# Designing a minibinder against a thioredoxin domain-containing protein

The target is a thioredoxin domain-containing protein from Candidatus Muproteobacteria.

Target sequence: MEVSVVKRIKWLAGLLLMMAPMWAAAASPDIVLKGLDGVARNVNEFIGKGQWTVVAIWHSDCPICRRDIHEMAFFHDAHKKAKDAIVLGVSVDGFANKAKAQRFVDEHNLDFTNLIAEPEQIARFGAGRFVGTPTFYIYSPQGELAAKQVGPIGQEDIEQFIKKSDSAARKNG

Starting minibinder: MSEAAKRIKAKIKEKLGVDAEVIGDNEEETGIIQYEAETDDYYYFFVYNSKKNKLFYVKEEKGSDYPYPFEQLPLN

Backbone model:
């Protein structure tokens, strides 16, 4: 029997619970992006530094991003004193459009770090191609990719994921 | 295909006129069901969250490298 469906590999996305390879380097992803000030920063300055890192991929023209980004700010603020998690924002407006990205940051009073990427750089965060905004990558305190969420998520969803993951790590650690 | 996956596929057809194919059904684990569809000019990707009963999608024009935003598709 011949399979008649040609599956498009361009659209491989979803929420992944990734088990890091046992021998994989604990190093955070090595991706150089620019800050809004034009200064080059490596994402591993933030990822893998003993805190959970939620990388929030957004675009200034994304209506769901505008509606929901405050949940990331709430998450970031809720974990500031305990220093157990942070948000790293990554705009895909592109550096040529940094003014639009800056306005988004200002309009929403985002107090977490925001870097600027070209859209084609996002797949380097792992777990397949970049489908659209918003997209989220959750990295463990050790810098391992623990989850990818394509599409919107809220603060509560992230809190529950981290709580479950921390419980599993304590039992195995 | 789960009953939720069948129901949402039918809703996508009703609302958008496209035949979506289930490409991931993790309803029991995460509540998430994912679909793809293709028309002459567009690629579609759908994310259904069964715990919140919300459906989001990206409609990408073929040949574009624009990072299209997710939109909500009302289920009522």
């Amino acid at each position: 029997m011949e399979v008649s469906v040609v599956k498009r590999i361009k659209w491989l996305a979803g929420l992944l619970l990734m088990m890091a390879p046992m021998w994989a380097a604990a190093a955070s992803p090595d991706i150089v992006l620019k800050g809004l000030d034009g200064v080059a920063r490596n994402v591993n300055e933030f990822i893998g530094k003993g805190q959970w890192t939620v990388v929030a991929i957004w675009h200034s023209d994304c209506p769901i991003c505008r509606r929901d980004i405050h949940e990331m700010a709430f998450f970031h603020d809720a974990h500031k004193k305990a220093k157990d998690a942070i948000v790293l924002g990554v705009s895909v407006d592109g550096f040529a459009n940094k003014a639009k990205a800056q306005r988004f940051v200002d309009e929403h009073n985002l107090d977490f770090t925001n870097l600027i990427a070209e859209p084609e750089q996002i797949a380097r965060f792992g777990a397949g191609r970049f489908v659209g905004t918003p997209t989220f990558y959750i990295y463990s305190p050790q810098g391992e990719l623990a989850a990818k969420q394509v599409g919107p998520i809220g603060q509560e969803d992230i809190e529950q994921f981290i709580k479950k993951s921390d419980s599993a790590a304590r039992k195995n650690g | 295909m789960s009953e939720a996956a069948k129901r949402i596929k039918a809703k996508i057809k009703e609302k958008l006129g496209v035949d979506a194919e289930v490409i991931g059904d993790n309803e029991e684990e995460t509540g998430i069901i994912q679909y793809e569809a293709e028309t002459d000019d567009y690629y579609y990707f759908f994310v259904y969250n069964s715990k919140k009963n919300k459906l989001f999608y990206v409609k990408e024009e073929k040949g574009s490298d624009y990072p299209y935003p997710f939109e909500q598709l009302p289920l009522n």

All structures and outcomes here are computed predictions, and none has been measured.

## The binder's strands and neighboring loops

The first round changes the binder's glutamate 36 to arginine, glutamate 38 to proline and lysine 52 to tyrosine. Predicted binding is weaker, with no reliable placement on the target. Neither glutamate makes a steady contact, but Lys52, in a loop, forms a salt bridge with target Asp157 that tyrosine cannot replace. Proline may also disturb the second strand, so the cause is unresolved.

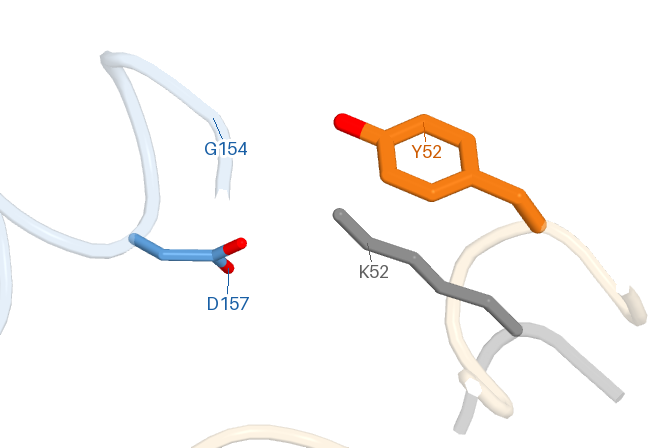
Lysine 52 to tyrosine, with the old side chain gray, the new one orange, and target Gly154 and Asp157 blue. These views use one predicted model apiece and draw its polar contacts as dashes; some don't hold up in repeat predictions, and the text doesn't count them.

Next come threonine 30 to valine, glutamate 36 to aspartate and phenylalanine 45 to leucine. Computed binding goes down, and the docking becomes uncertain. Of the original residues, only Phe45, on the third strand, has a steady partner, target Val131. Leucine may fit there less well, but the three mutations cannot be separated.

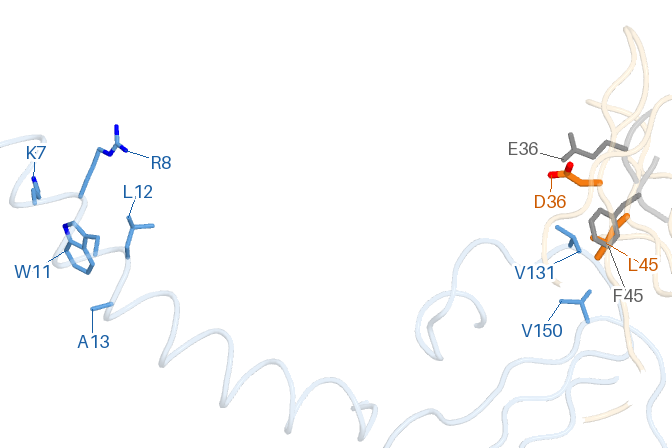
Phenylalanine 45 to leucine and glutamate 36 to aspartate, with target residues including Trp11, Val131 and Val150.

Changing phenylalanine 56 to leucine alone is computed to be unfavorable. The original ring, on the fourth strand, rests against target Ile64 and Pro152, while the variant finds no convincing binding position. Leucine is also hydrophobic, which suggests that this surface needs the breadth of a flat ring.

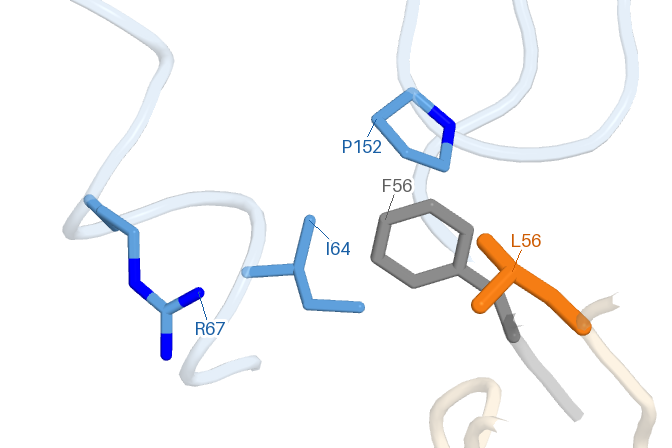
Phenylalanine 56 to leucine beside target Ile64, Arg67 and Pro152.

With glutamine 34 to serine and phenylalanine 45 to serine, predicted binding is essentially unchanged. The binder repositions, Ser45 only grazes target Arg129 and Val131, and position 34 still lacks a steady partner. The Phe45 ring therefore seems dispensable in this setting. The starting sequence remains the working design.

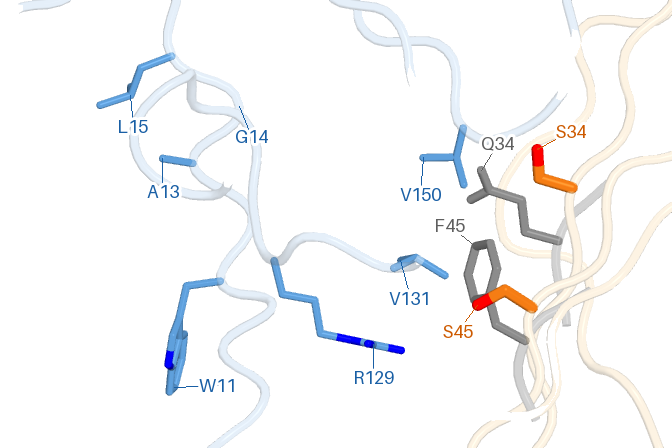
Serines replacing phenylalanine 45 and glutamine 34, with target residues including Arg129, Val131 and Val150.

Round five pairs phenylalanine 56 to leucine with lysine 62 to arginine, and is inferior by the score. Again no dependable complex emerges. Loop residue Lys62 has no regular contact to lose, so removing the ring from target Ile64 and Pro152 is the likelier cause.

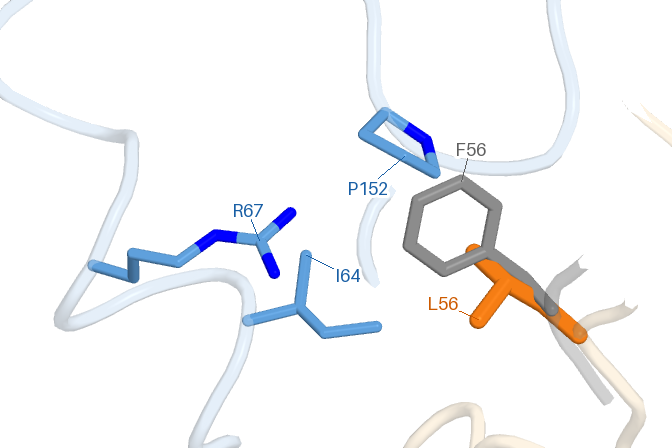
Phenylalanine 56 to leucine, with target Ile64, Arg67 and Pro152.

The next pair is phenylalanine 56 to tyrosine and lysine 62 to alanine. Computed binding goes up, and this becomes the working design. The binder settles differently, with Tyr56 preserving the aromatic contact with target Ile64 and Pro152 while adding a hydroxyl. Ala62 has no steady partner. Either mutation could contribute to the gain.

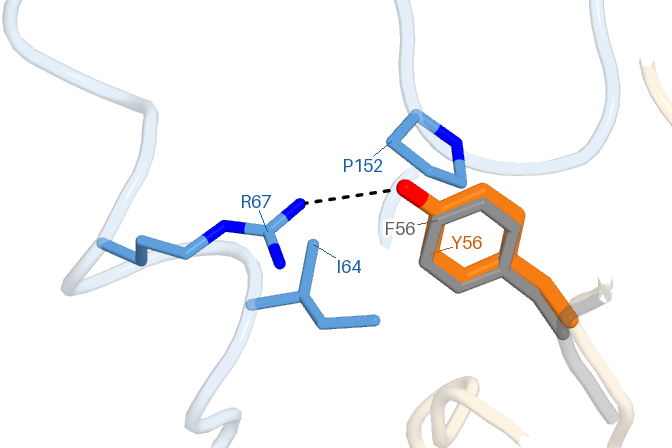
Phenylalanine 56 to tyrosine among target Ile64, Arg67 and Pro152.

## Loop and strand contacts around the interface

Mutating aspartate 65 to phenylalanine makes predicted binding weaker. In the working design, this loop aspartate lies near target Glu120, so removing its charge might be expected to relieve repulsion. But the binder moves, and the ring only brushes target Pro119 and Glu120, perhaps leaving a hydrophobic group poorly buried.

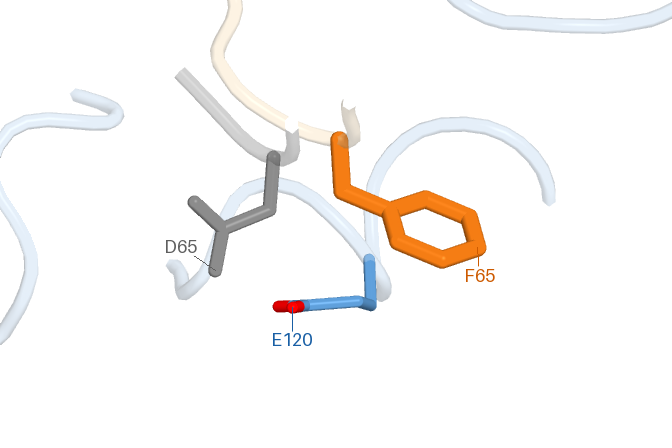
Aspartate 65 to phenylalanine near target Glu120.

Round eight combines threonine 30 to tyrosine, phenylalanine 45 to tyrosine and glutamine 72 to tryptophan. Computed binding goes down sharply, leaving no credible docking. Beforehand, Phe45 nestles against target Trp11, Val131 and Val150, Thr30 skims target Leu16, and Gln72 skims target Ile64 and Arg67. All three side chains grow, so crowding is plausible, though its location is unclear.

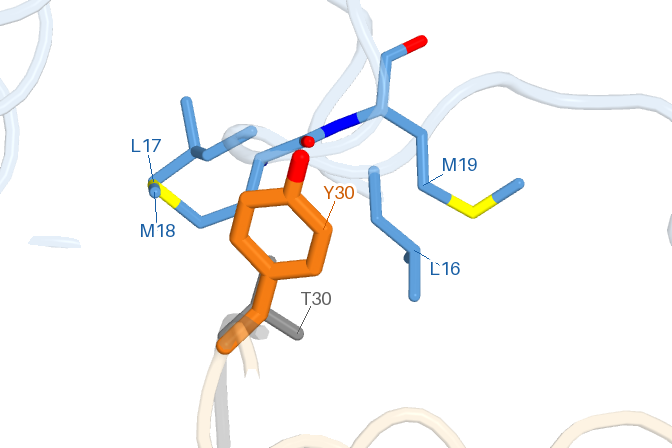
Threonine 30 to tyrosine, overlaid on the earlier design's pose, with target Leu16, Leu17, Met18 and Met19.

Tyrosine 56 to glutamine is computed to be strongly unfavorable. The ring against target Ile64 and Pro152 gives way to a flexible polar chain, and the binder's position becomes uncertain. Together with the leucine result, this points to an aromatic preference at 56.

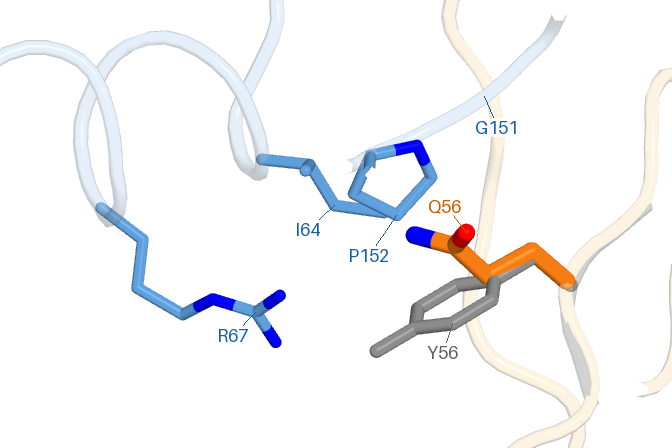
Tyrosine 56 to glutamine, overlaid on the earlier design's pose, with target Ile64, Arg67, Gly151 and Pro152.

After glutamine 34 to glutamate and glutamate 71 to aspartate, predicted binding is much weaker, with no trustworthy arrangement of the two chains. The original residues make only glancing contacts, Gln34 with target Leu16 and Glu71 with target Ile64. These do little to explain so large a loss.

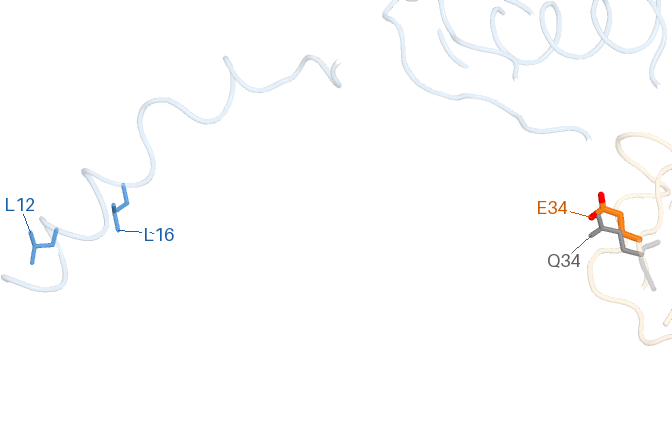
Glutamine 34 to glutamate near target Leu12 and Leu16.

## The fifth strand and the target's loops

Glutamine 72 to glutamate, on the fifth strand, is superior by the score and joins the working design. The binder adjusts its position, though both side chains only lightly touch target Ile64 and Arg67. The new negative charge may be attracted to that arginine, but no steady salt bridge appears.

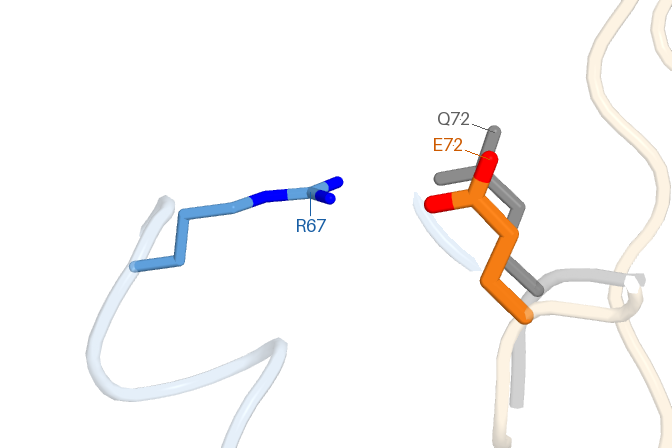
Glutamine 72 to glutamate near target Arg67.

Round twelve changes glutamate 60 to alanine and tyrosine 68 to alanine. Predicted binding is stronger, and both are carried forward. Position 60, on the fourth strand, gives up its salt bridge with target Arg129. Loop position 68 keeps its backbone hydrogen bond with the backbone of target Thr133 and adds another with Val131.

As the binder reseats, its Val47 comes to rest on target Val150, and its Pro67 and Phe70 on target Val131. Trimming the side chains may allow a closer fit, although neither mutation is tested alone.

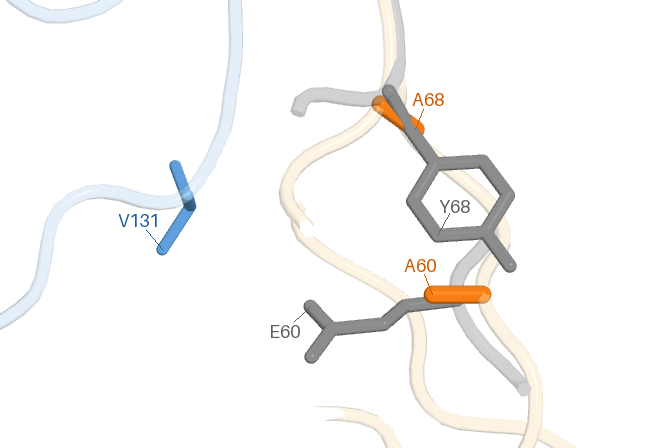
Tyrosine 68 and glutamate 60 to alanine, with the old binder overlaid on the new pose, beside target Val131.

With valine 47 to threonine, aspartate 65 to phenylalanine and glutamate 71 to glutamine, computed binding goes down. On the third strand, Val47's snug contact with target Val150 becomes a loose one between Thr47 and target Gln149, Val150 and Gly151. Binder Pro67 also loses its contact with target Val131. Position 65 has no steady partner either way, and 71 still grazes target Ile64. Phe65 is a suspect, given round seven.

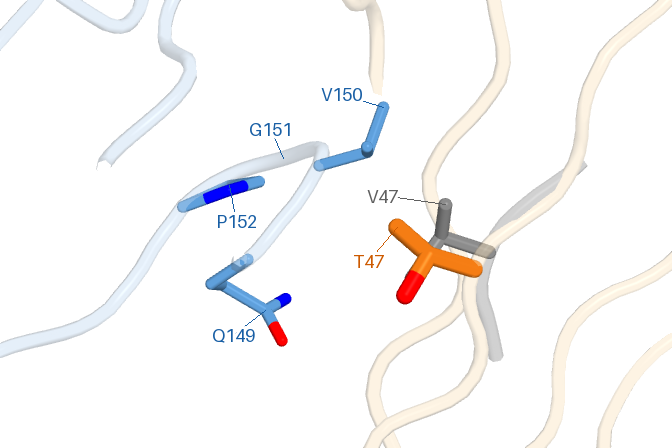
Valine 47 to threonine beside target Gln149, Val150, Gly151 and Pro152.

Valine 47 to threonine by itself leaves predicted binding about level, and the working design stays as it is. Threonine resembles valine in shape and seems tolerated, despite only skimming target Gln149, Val150 and Gly151. The previous loss therefore probably involves the other mutations.

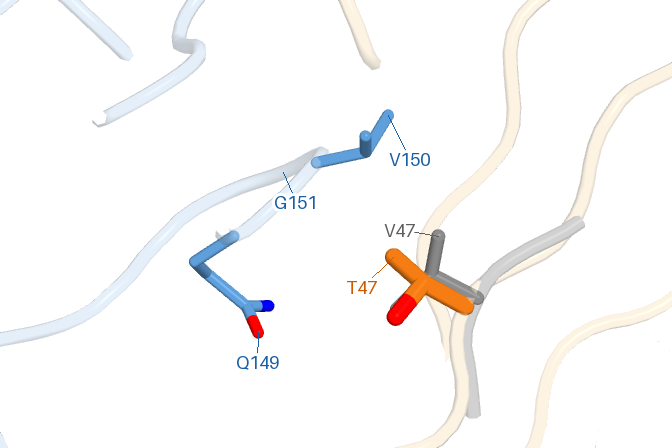
Valine 47 to threonine, with target Gln149, Val150 and Gly151.

Combining valine 47 to threonine, alanine 68 to glutamine and glutamate 71 to glutamine is computed to be favorable, and all three enter the working design. In a slightly different kind of contact from valine's packing, Thr47 hydrogen-bonds to the backbone of target Val150 as the binder shifts. Gln68 retains the backbone bonds with target Val131 and Thr133, Gln71 still brushes target Ile64, and binder Pro67 parts from target Val131. Since Thr47 alone is neutral, the gain seems to need one or both glutamines.

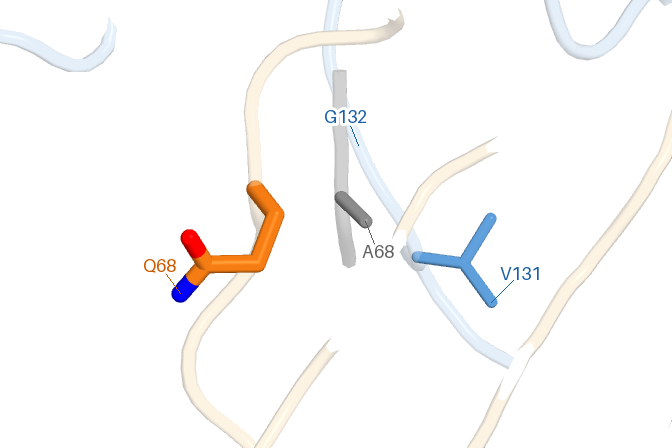
Alanine 68 to glutamine beside target Val131 and Gly132.

Changing glutamine 68 to tyrosine makes predicted binding much weaker. Position 68 keeps its backbone bond with target Thr133 but loses the one with Val131, and binder Ser64 loses its backbone hydrogen bond to target Arg129. The Val131 bond appears with alanine and glutamine but not with tyrosine, suggesting that the bulky ring hinders close pairing of the loops.

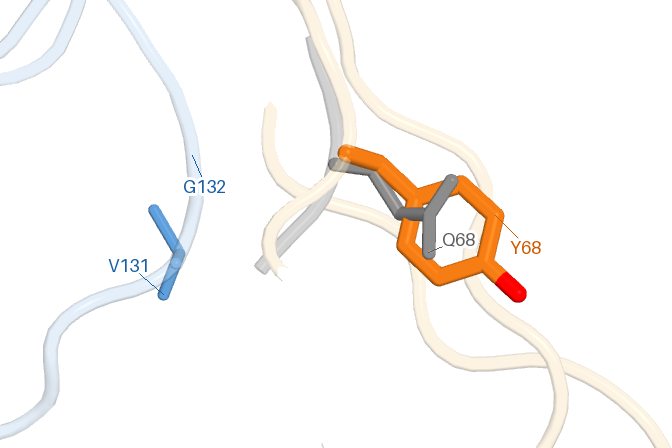
Glutamine 68 to tyrosine beside target Val131 and Gly132.

## The whole interface

The best design comes from round fifteen, with a confidently modelled interface and far stronger predicted binding than the start. It carries Thr47, Tyr56, Ala60, Ala62, Gln68, Gln71 and Glu72.

Final sequence: MSEAAKRIKAKIKEKLGVDAEVIGDNEEETGIIQYEAETDDYYYFFTYNSKKNKLYYVKAEAGSDYPQPFQELPLN

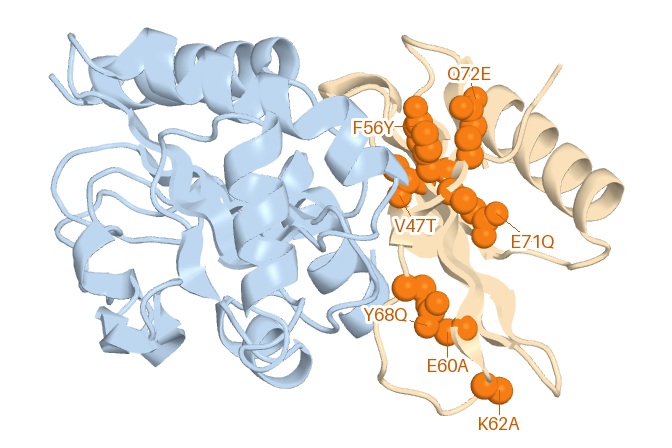
The final complex, with the target pale blue, the binder pale orange and side chains that differ from the start as orange spheres.

The predictions favor close backbone pairing with the target's loop from Arg129 to Pro134, through binder Ser64, Gln68 and Phe70. Glutamine or alanine suits position 68. Hydrophobic side chains surround this pairing: binder Phe70 spans target Val131 to Pro134, Val150 and Gly151, while binder Tyr43, Phe45 and Val58 also cover Val131. Binder Pro67 meets target Pro119 and Phe130, and Pro69 meets target Cys62. Of these hydrophobic positions, only 45 is varied, with mixed results.

The predictions also favor an aromatic ring at binder position 56, against target Ile64 and Pro152, where the final tyrosine hydrogen-bonds to target Arg67 as well. Glutamate is preferred at 72, near that arginine, and valine or threonine fits at 47, facing target Val150. The salt bridge from position 60 appears expendable. The computed outcomes argue against leucine or glutamine at 56, phenylalanine at 65 and tyrosine at 68.